# Mutating a minibinder against a STAS/SEC14 domain protein

The target is a STAS/SEC14 domain-containing protein from Hymenobacter.

Target sequence: MFFLTTRAMSSLHLEPVGTVADANGKPLVDFLHSPTQKVLCARWYGNLTGREVTHVAQEYLRAQTTLYCPLLLNDKSQATGDWNEAMDWLEYEWLPQAMEGGLRAIAYVFSPDMHNQLASLTFFERVRKHIPIQLFYDVPAAWQWLRIQPQPLHRPPHTANPT

Starting binder: DDEDEDFDEEDIEAVRKAQKRNLKKMLKDVEGYIDFLEKQLKKADDGGDGEEEKEHRRKLRKLIKDSKKARKIIKKLLKEV

The two are predicted to dock like this:
Amino acid sequence: MFFLTTRAMSSLHLEPVGTVADANGKPLVDFLHSPTQKVLCARWYGNLTGREVTHVAQEYLRAQTTLYCPLLLNDKSQATGDWNEAMDWLEYEWLPQAMEGGLRAIAYVFSPDMHNQLASLTFFERVRKHIPIQLFYDVPAAWQWLRIQPQPLHRPPHTANPT
Amino acid sequence: DDEDEDFDEEDIEAVRKAQKRNLKKMLKDVEGYIDFLEKQLKKADDGGDGEEEKEHRRKLRKLIKDSKKARKIIKKLLKEV
Repeated sequence: MFFLTTRAMSSLHLEPVGTVADANGKPLVDFLHSPTQKVLCARWYGNLTGREVTHVAQEYLRAQTTLYCPLLLNDKSQATGDWNEAMDWLEYEWLPQAMEGGLRAIAYVFSPDMHNQLASLTFFERVRKHIPIQLFYDVPAAWQWLRIQPQPLHRPPHTANPT
Repeated sequence: DDEDEDFDEEDIEAVRKAQKRNLKKMLKDVEGYIDFLEKQLKKADDGGDGEEEKEHRRKLRKLIKDSKKARKIIKKLLKEV
């Protein structure tokens, strides 16, 4: 008799680990994490600019210094706005640092706002050259894809001790 | 050895089907948006030539161009599924 994981693994078990707000205190993103499912969820809000996306992306890198989480569920379903001006920085500065910090795959949930979608499609085209990324309209579909992505089990680099 | 392989294959196929469904929905939505924008541009072309009306048409043309780029990307992804 073995445990079939369909019900337990089909549900996300996320706990809040941080929020990022703009200079006026308006919320930009909630970071939610499941250490057992090895997923970090970024749930975005508001009418986003490139500066705000860059700021949140920098906070993601900070969170990853302790989380080292290979899976990112990037949920823009509650957000609007055109953030295309961040695109070069995201590809050439942010993404290499995110990968060094353990990022292995992204499931990207679209905003219904077409301005945000157009920026998100550009980001998808640039990132897919480097790591697995896929686009979704809803979180359940995004999670089903993300959970089957390869993520080799390995020790954290600074604490590795072969025994 | 065949039990674990069957489970993995069902998960992969379910993910592929969900991915295709999502991409088809995205394509339908962007095509509807393009149609909406083109109708709005046609109305704006029949309008006046003030600076506000010219700016409105310029914004519509940019949105149409960007949405057509999005349509092309989504169609490419559908071929890859």

Every structure and effect described here comes from a prediction model's assessment of the interface, not from measurement.

Round 1. The first mutations are K25S+I74K. In the starting binder, K25 on helix 1 rests against the target's Y137, and I74 on helix 2 against its L121. Predicted binding is essentially unchanged, so the starting design remains the parent. The binder shifts, with S25 only grazing Y137, while K74 meets the target's F110 and hydrogen bonds to its Q117. The new contacts may simply offset the lost ones.

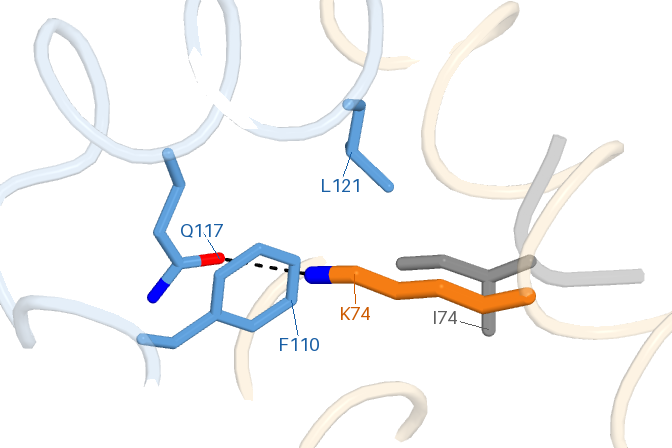
I74K, with the old side chain in gray, the new one in orange, and target residues F110, Q117 and L121 in blue. Only one of the repeated predictions is pictured each time, with dashes for its possible hydrogen bonds; the text follows the consensus of the predictions, so the two can differ.

Round 2. D11E+K28S changes two helix 1 residues, neither in consistent contact with the target. The pair makes no real difference to predicted binding and is dropped. The longer E11 reaches a salt bridge with the target's R147, and S28 stays uninvolved. However, the binder moves and its I73 loses the target's L121, which could cancel any gain.

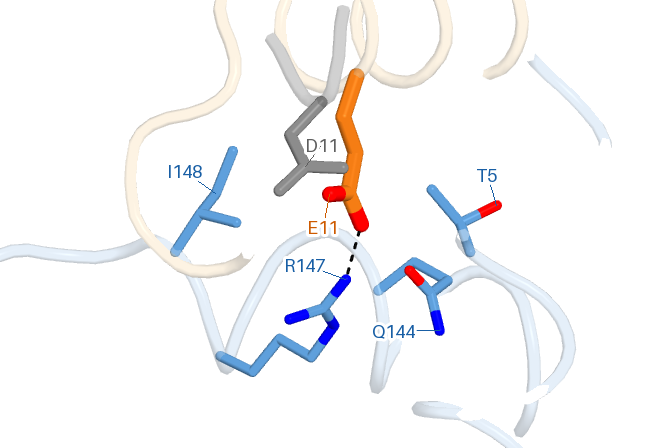
D11E beside target residues Q144, R147 and I148.

Round 3. D11E+V30I pairs the same mutation of the unengaged D11 with a change at V30, which sits on helix 1 against the target's M114. Predicted binding is improved, and this design becomes the parent. E11 again pairs with the target's R147 and also leans on its R7. I30 only brushes M114 and L118, and the binder's I73 again leaves L121 as the binder shifts. Round 2 hints that V30I matters, but neither mutation is tested alone, and I30's light contacts offer little explanation.

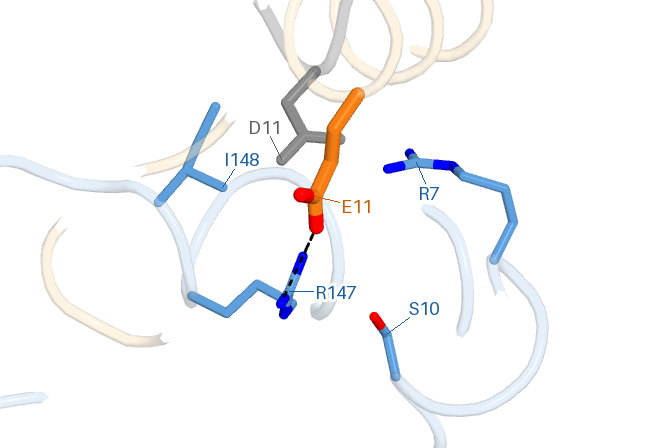
D11E with target residues R7, R147 and I148.

Round 4. Q19I+Y33S alters two helix 1 residues: Q19, which touches Q134 on a target strand, and Y33, which covers the target's M114. The combination is predicted to weaken binding and is set aside. I19 keeps Q134 and adds the target's aromatic F136 and W145, but little S33 hardly reaches M114. Losing a ring against that methionine plausibly costs more than the new packing returns.

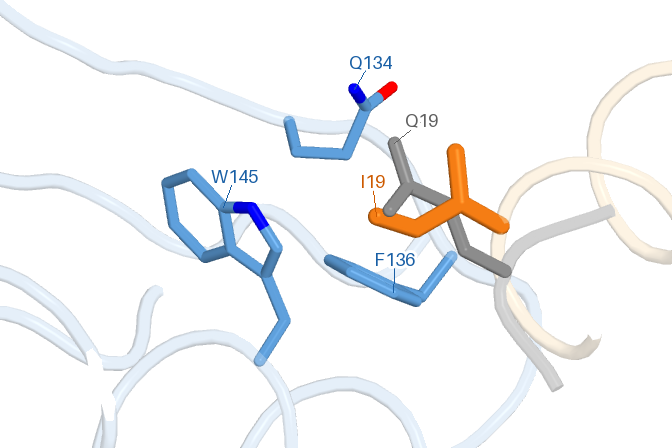
Q19I among target residues Q134, F136 and W145.

Round 5. In D29I+Y33S, the ring over M114 is again replaced, along with helix 1's D29, which hydrogen bonds to the target's Y137. Predicted binding is reduced, and the parent stays. I29 lies against Y137 without that bond, S33 makes scant contact with M114, and the binder's Q19 gains a hydrogen bond to Q134. Y33S is the common suspect in this round and the previous one, though its partners may contribute.

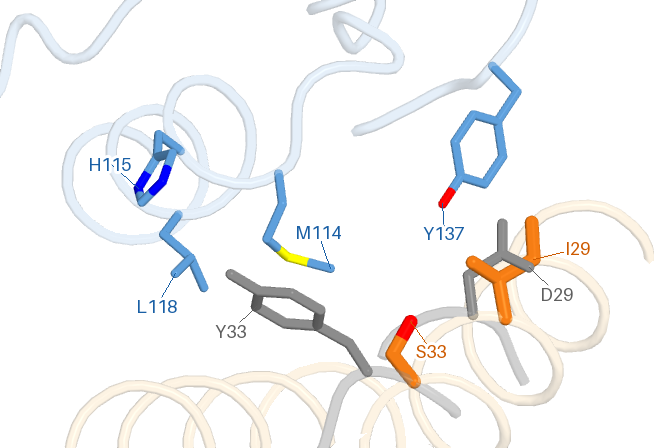
D29I+Y33S facing target residues M114, H115, L118 and Y137.

Round 6. S67R puts a long, charged side chain on helix 2, where serine just skims the target's L118. This is predicted to weaken binding, so it is not kept. R67 lies against the target's M114 and hydrogen bonds to its backbone. The binder also moves: its D66 and I73 pick up L118 and L121, while its L63 and A70 lose H115 and L121. Making room for arginine seems to cost more than the new bond provides.

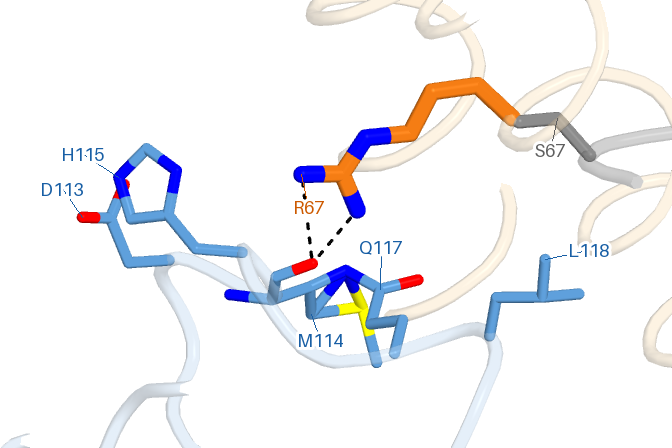
S67R near target residues M114, H115 and L118.

Round 7. I73K replaces a helix 2 isoleucine that nestles against F124 and E125 on a target helix. Predicted binding is sharply reduced, and the mutation is discarded. K73 touches only E125, forming no salt bridge despite the opposite charges. The binder shifts, separating its M26 from F136 and its A70 from L121, and its K76 moves away from the like-charged R128. A long, flexible lysine probably seats this helix less well than a compact, branched residue.

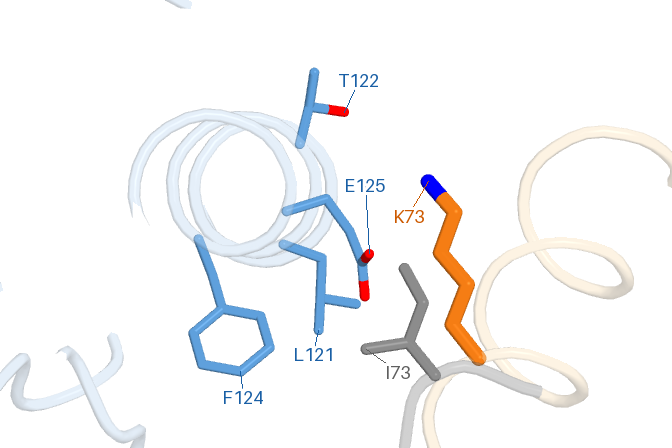
I73K alongside target residues L121, F124 and E125.

Round 8. D29E+I73N+I74L spans both helices. In the parent, D29 hydrogen bonds to the target's Y137, I73 meets its F124 and E125, and I74 grazes its L121. The trio is predicted to weaken binding and is left behind. E29 preserves the bond and L74 sits more fully on L121, but N73 keeps only E125. Asparagine may fit position 73 poorly, although its effect is not isolated.

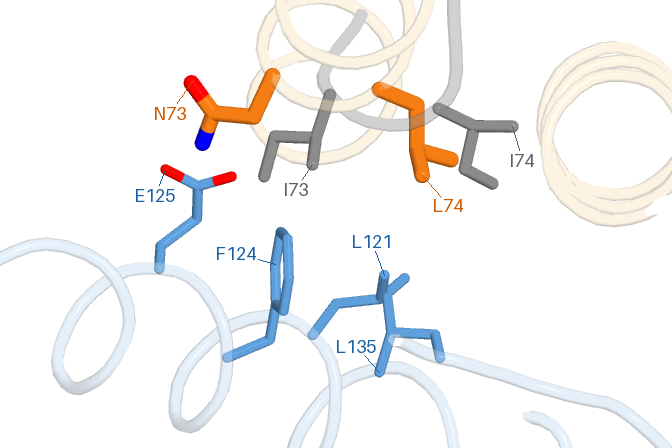
I73N+I74L with target residues L121, F124 and E125.

Round 9. K25Y+Y33W+E80Y installs large aromatics where K25 touches the target's Y137, Y33 covers its M114, and E80, at the end of helix 2, forms a salt bridge with its R128. Predicted binding is reduced, so the parent holds. W33 still covers M114, but neither new tyrosine finds a lasting partner. The lost salt bridge and Y137 contact are the likely costs.

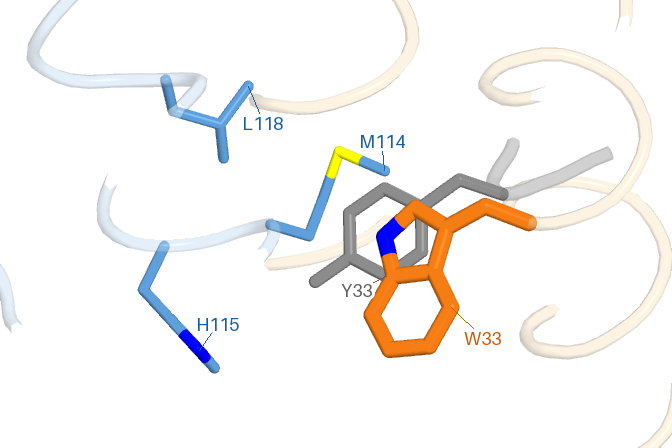
Y33W next to target residues M114, H115 and L118.

Round 10. Next comes Q19L+N22M+A70K. Q19 touches the target's Q134, and A70 on helix 2 sits against its L121. N22 on helix 1 contacts the target's F136 and hydrogen bonds to the backbone of L135 and Y137. The set is predicted to weaken binding greatly and is rejected. The binder cannot be placed reliably, so its new contacts are unknown. Methionine cannot reproduce asparagine's hydrogen bonds, and longer side chains at 22 and 70 may crowd the interface.

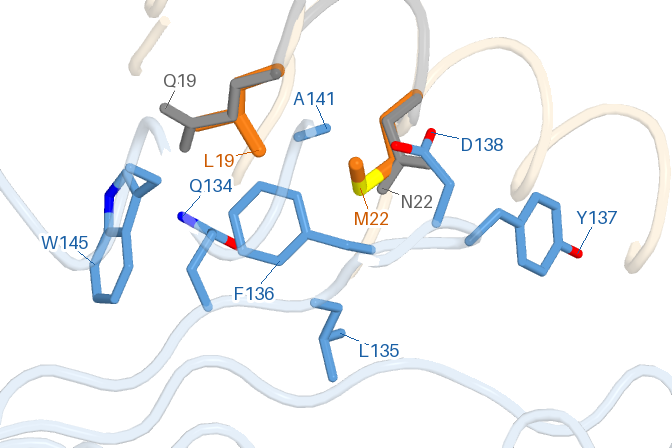
N22M+Q19L, overlaid on the parent's pose, with target residues Q134, L135, F136 and Y137.

Round 11. I30L+L63K changes I30, in light contact with the target's M114 and L118, and helix 2's L63, which rests on its H115. Predicted binding is reduced, and neither mutation carries forward. L30 grazes only M114, while K63 stays against H115 and adds a hydrogen bond. That bond may not repay the loss of a hydrophobic leucine, but the contacts give no clear answer.

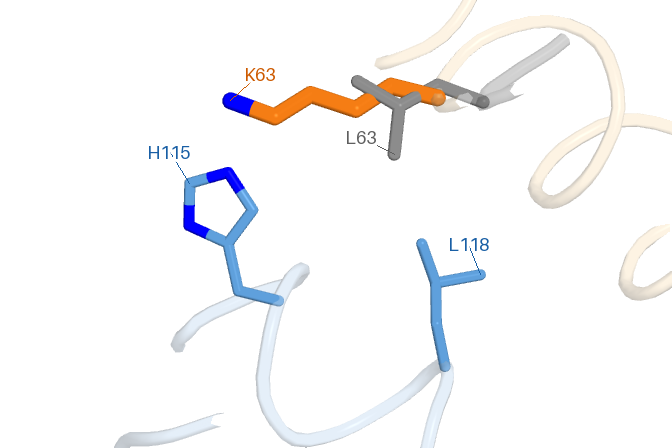
L63K beside target residues H115 and L118.

Round 12. N22S shortens the residue that touches the target's F136 and bonds to the backbone of L135 and Y137. This single mutation is predicted to strengthen binding greatly, giving a new parent. S22 keeps the backbone bond to Y137 and fits against both F136 and Y137. As the binder resettles, its Q19 gains W145, its M26 trades F136 and Y137 for Q117, its D29 hydrogen bonds to Q117, and its F7 leaves R147. Serine probably lets helix 1 sit more snugly while still offering the target backbone a polar partner.

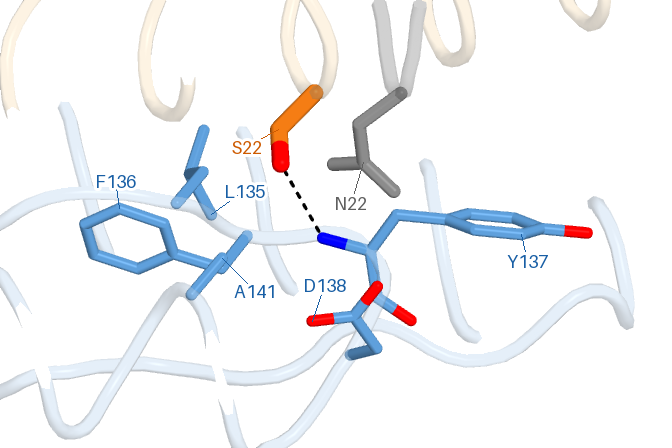
N22S against target residues L135, F136 and Y137.

Round 13. E10N+I30M+L77V involves the unengaged E10 on helix 1, I30, now settled against the target's M114 and L118, and L77 on helix 2, against its F124. Predicted binding is about the same, and the parent is retained. N10 stays free, while M30 and V77 keep the same partners, suggesting some latitude in hydrophobic size. A shift returns the binder's M26 to F136 and Y137 and its D29 to Y137, both leaving Q117, while its I73 loses L121.

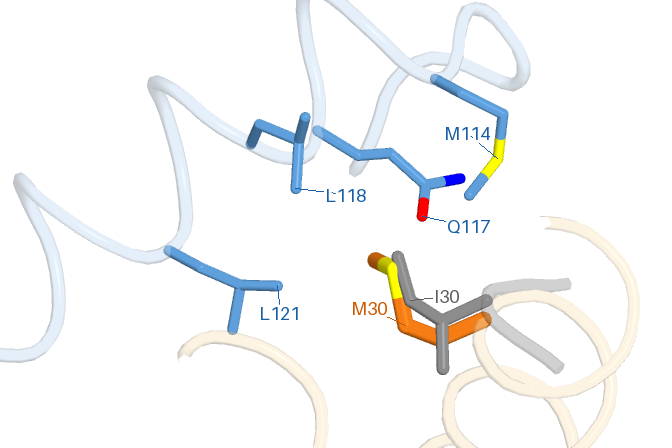
I30M among target residues M114, Q117, L118 and L121.

Round 14. Q19I+K25V+I73T places three compact, branched side chains. Beforehand, Q19 touches the target's Q134, F136 and W145, K25 its Y137, and I73 its L121 and E125. Predicted binding is improved, and all three mutations join the parent. I19 keeps Q134 and F136, V25 adds the target's F110 to Y137, and T73 holds both of isoleucine's partners. The binder's R21 also reaches Y137. Hydrophobic residues likely suit this aromatic patch, and threonine may preserve enough of isoleucine's shape, but no one mutation can take the credit.

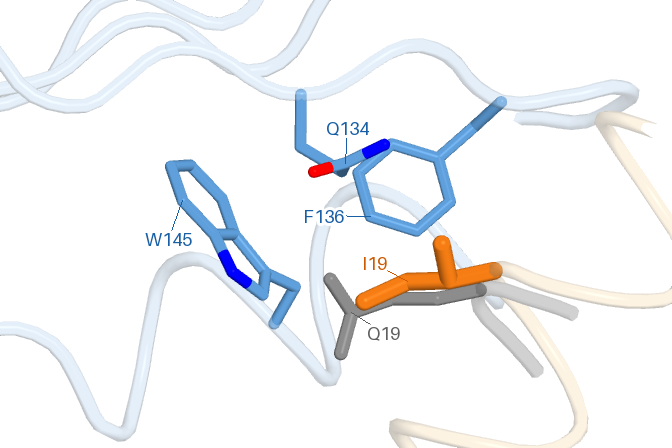
Q19I facing target residues Q134, F136 and W145.

Round 15. I19N+M26V+E80Y changes I19, against the target's Q134 and F136, helix 1's M26, spanning its F110, Q117 and L135, and E80, paired with its R128. Predicted binding is greatly reduced, and the parent stands. N19 adds a hydrogen bond to the L135 backbone, but V26 reaches only F110 and Y80 has no stable partner. The binder's V25 loses F110 and its D29 loses M114 and Q117. Its F7 and T73 gain contacts, apparently too little to make up for a thinner central interface and the missing salt bridge.

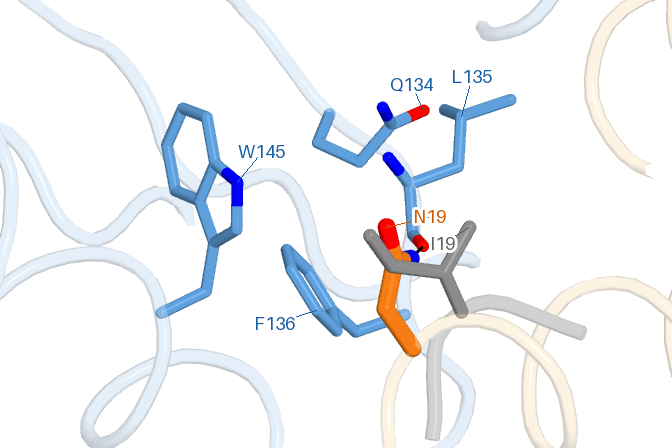
I19N with target residues Q134, L135, F136 and W145.

The best design is the one from round 14, carrying D11E+Q19I+N22S+K25V+V30I+I73T. Its interface is confidently modelled, and its predicted binding is greatly improved over the start.

Final binder: DDEDEDFDEEEIEAVRKAIKRSLKVMLKDIEGYIDFLEKQLKKADDGGDGEEEKEHRRKLRKLIKDSKKARKTIKKLLKEV

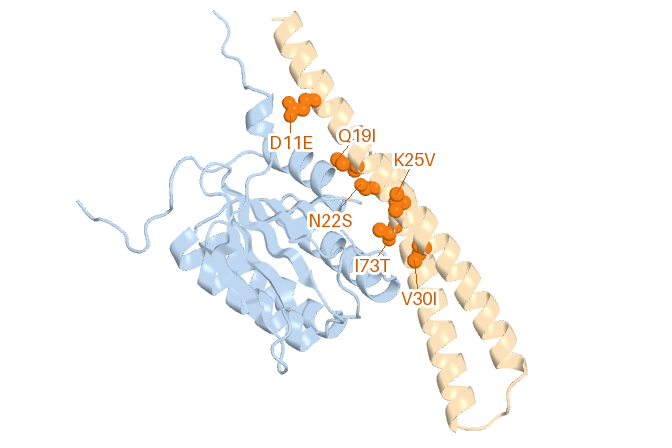
The final complex, with the target in pale blue, the binder in pale orange, and side chains that differ from the start as orange spheres.

The predictions favor a binder whose helix 1 fits closely against the target's Q134 to Y137 stretch and nearby F110. The clearest preference is at binder position 22, for a small serine that hydrogen bonds to the target backbone. Around it they favor hydrophobic packing from I19, V25 and a long M26, with V15 against the target's W145 and I148. Further along, the binder's D29 bonds to Q117, while a hydrophobic residue at 30 and an aromatic at 33 cover the target's M114 and L118.

On helix 2, the predictions favor a compact, branched residue at 73 and hydrophobic packing from 74 and 77 against the target's L121 and F124. Binder glutamates at 11 and 80 complete the interface by pairing with R147 and R128. The clearest things to avoid are arginine at 67 and lysine at 73. Combined mutations also argue against shrinking 26 or 33, lengthening 22 or 70, and replacing E80 with tyrosine. Several variants gain a hydrogen bond yet lose predicted binding, so a new bond is best judged alongside the packing it displaces.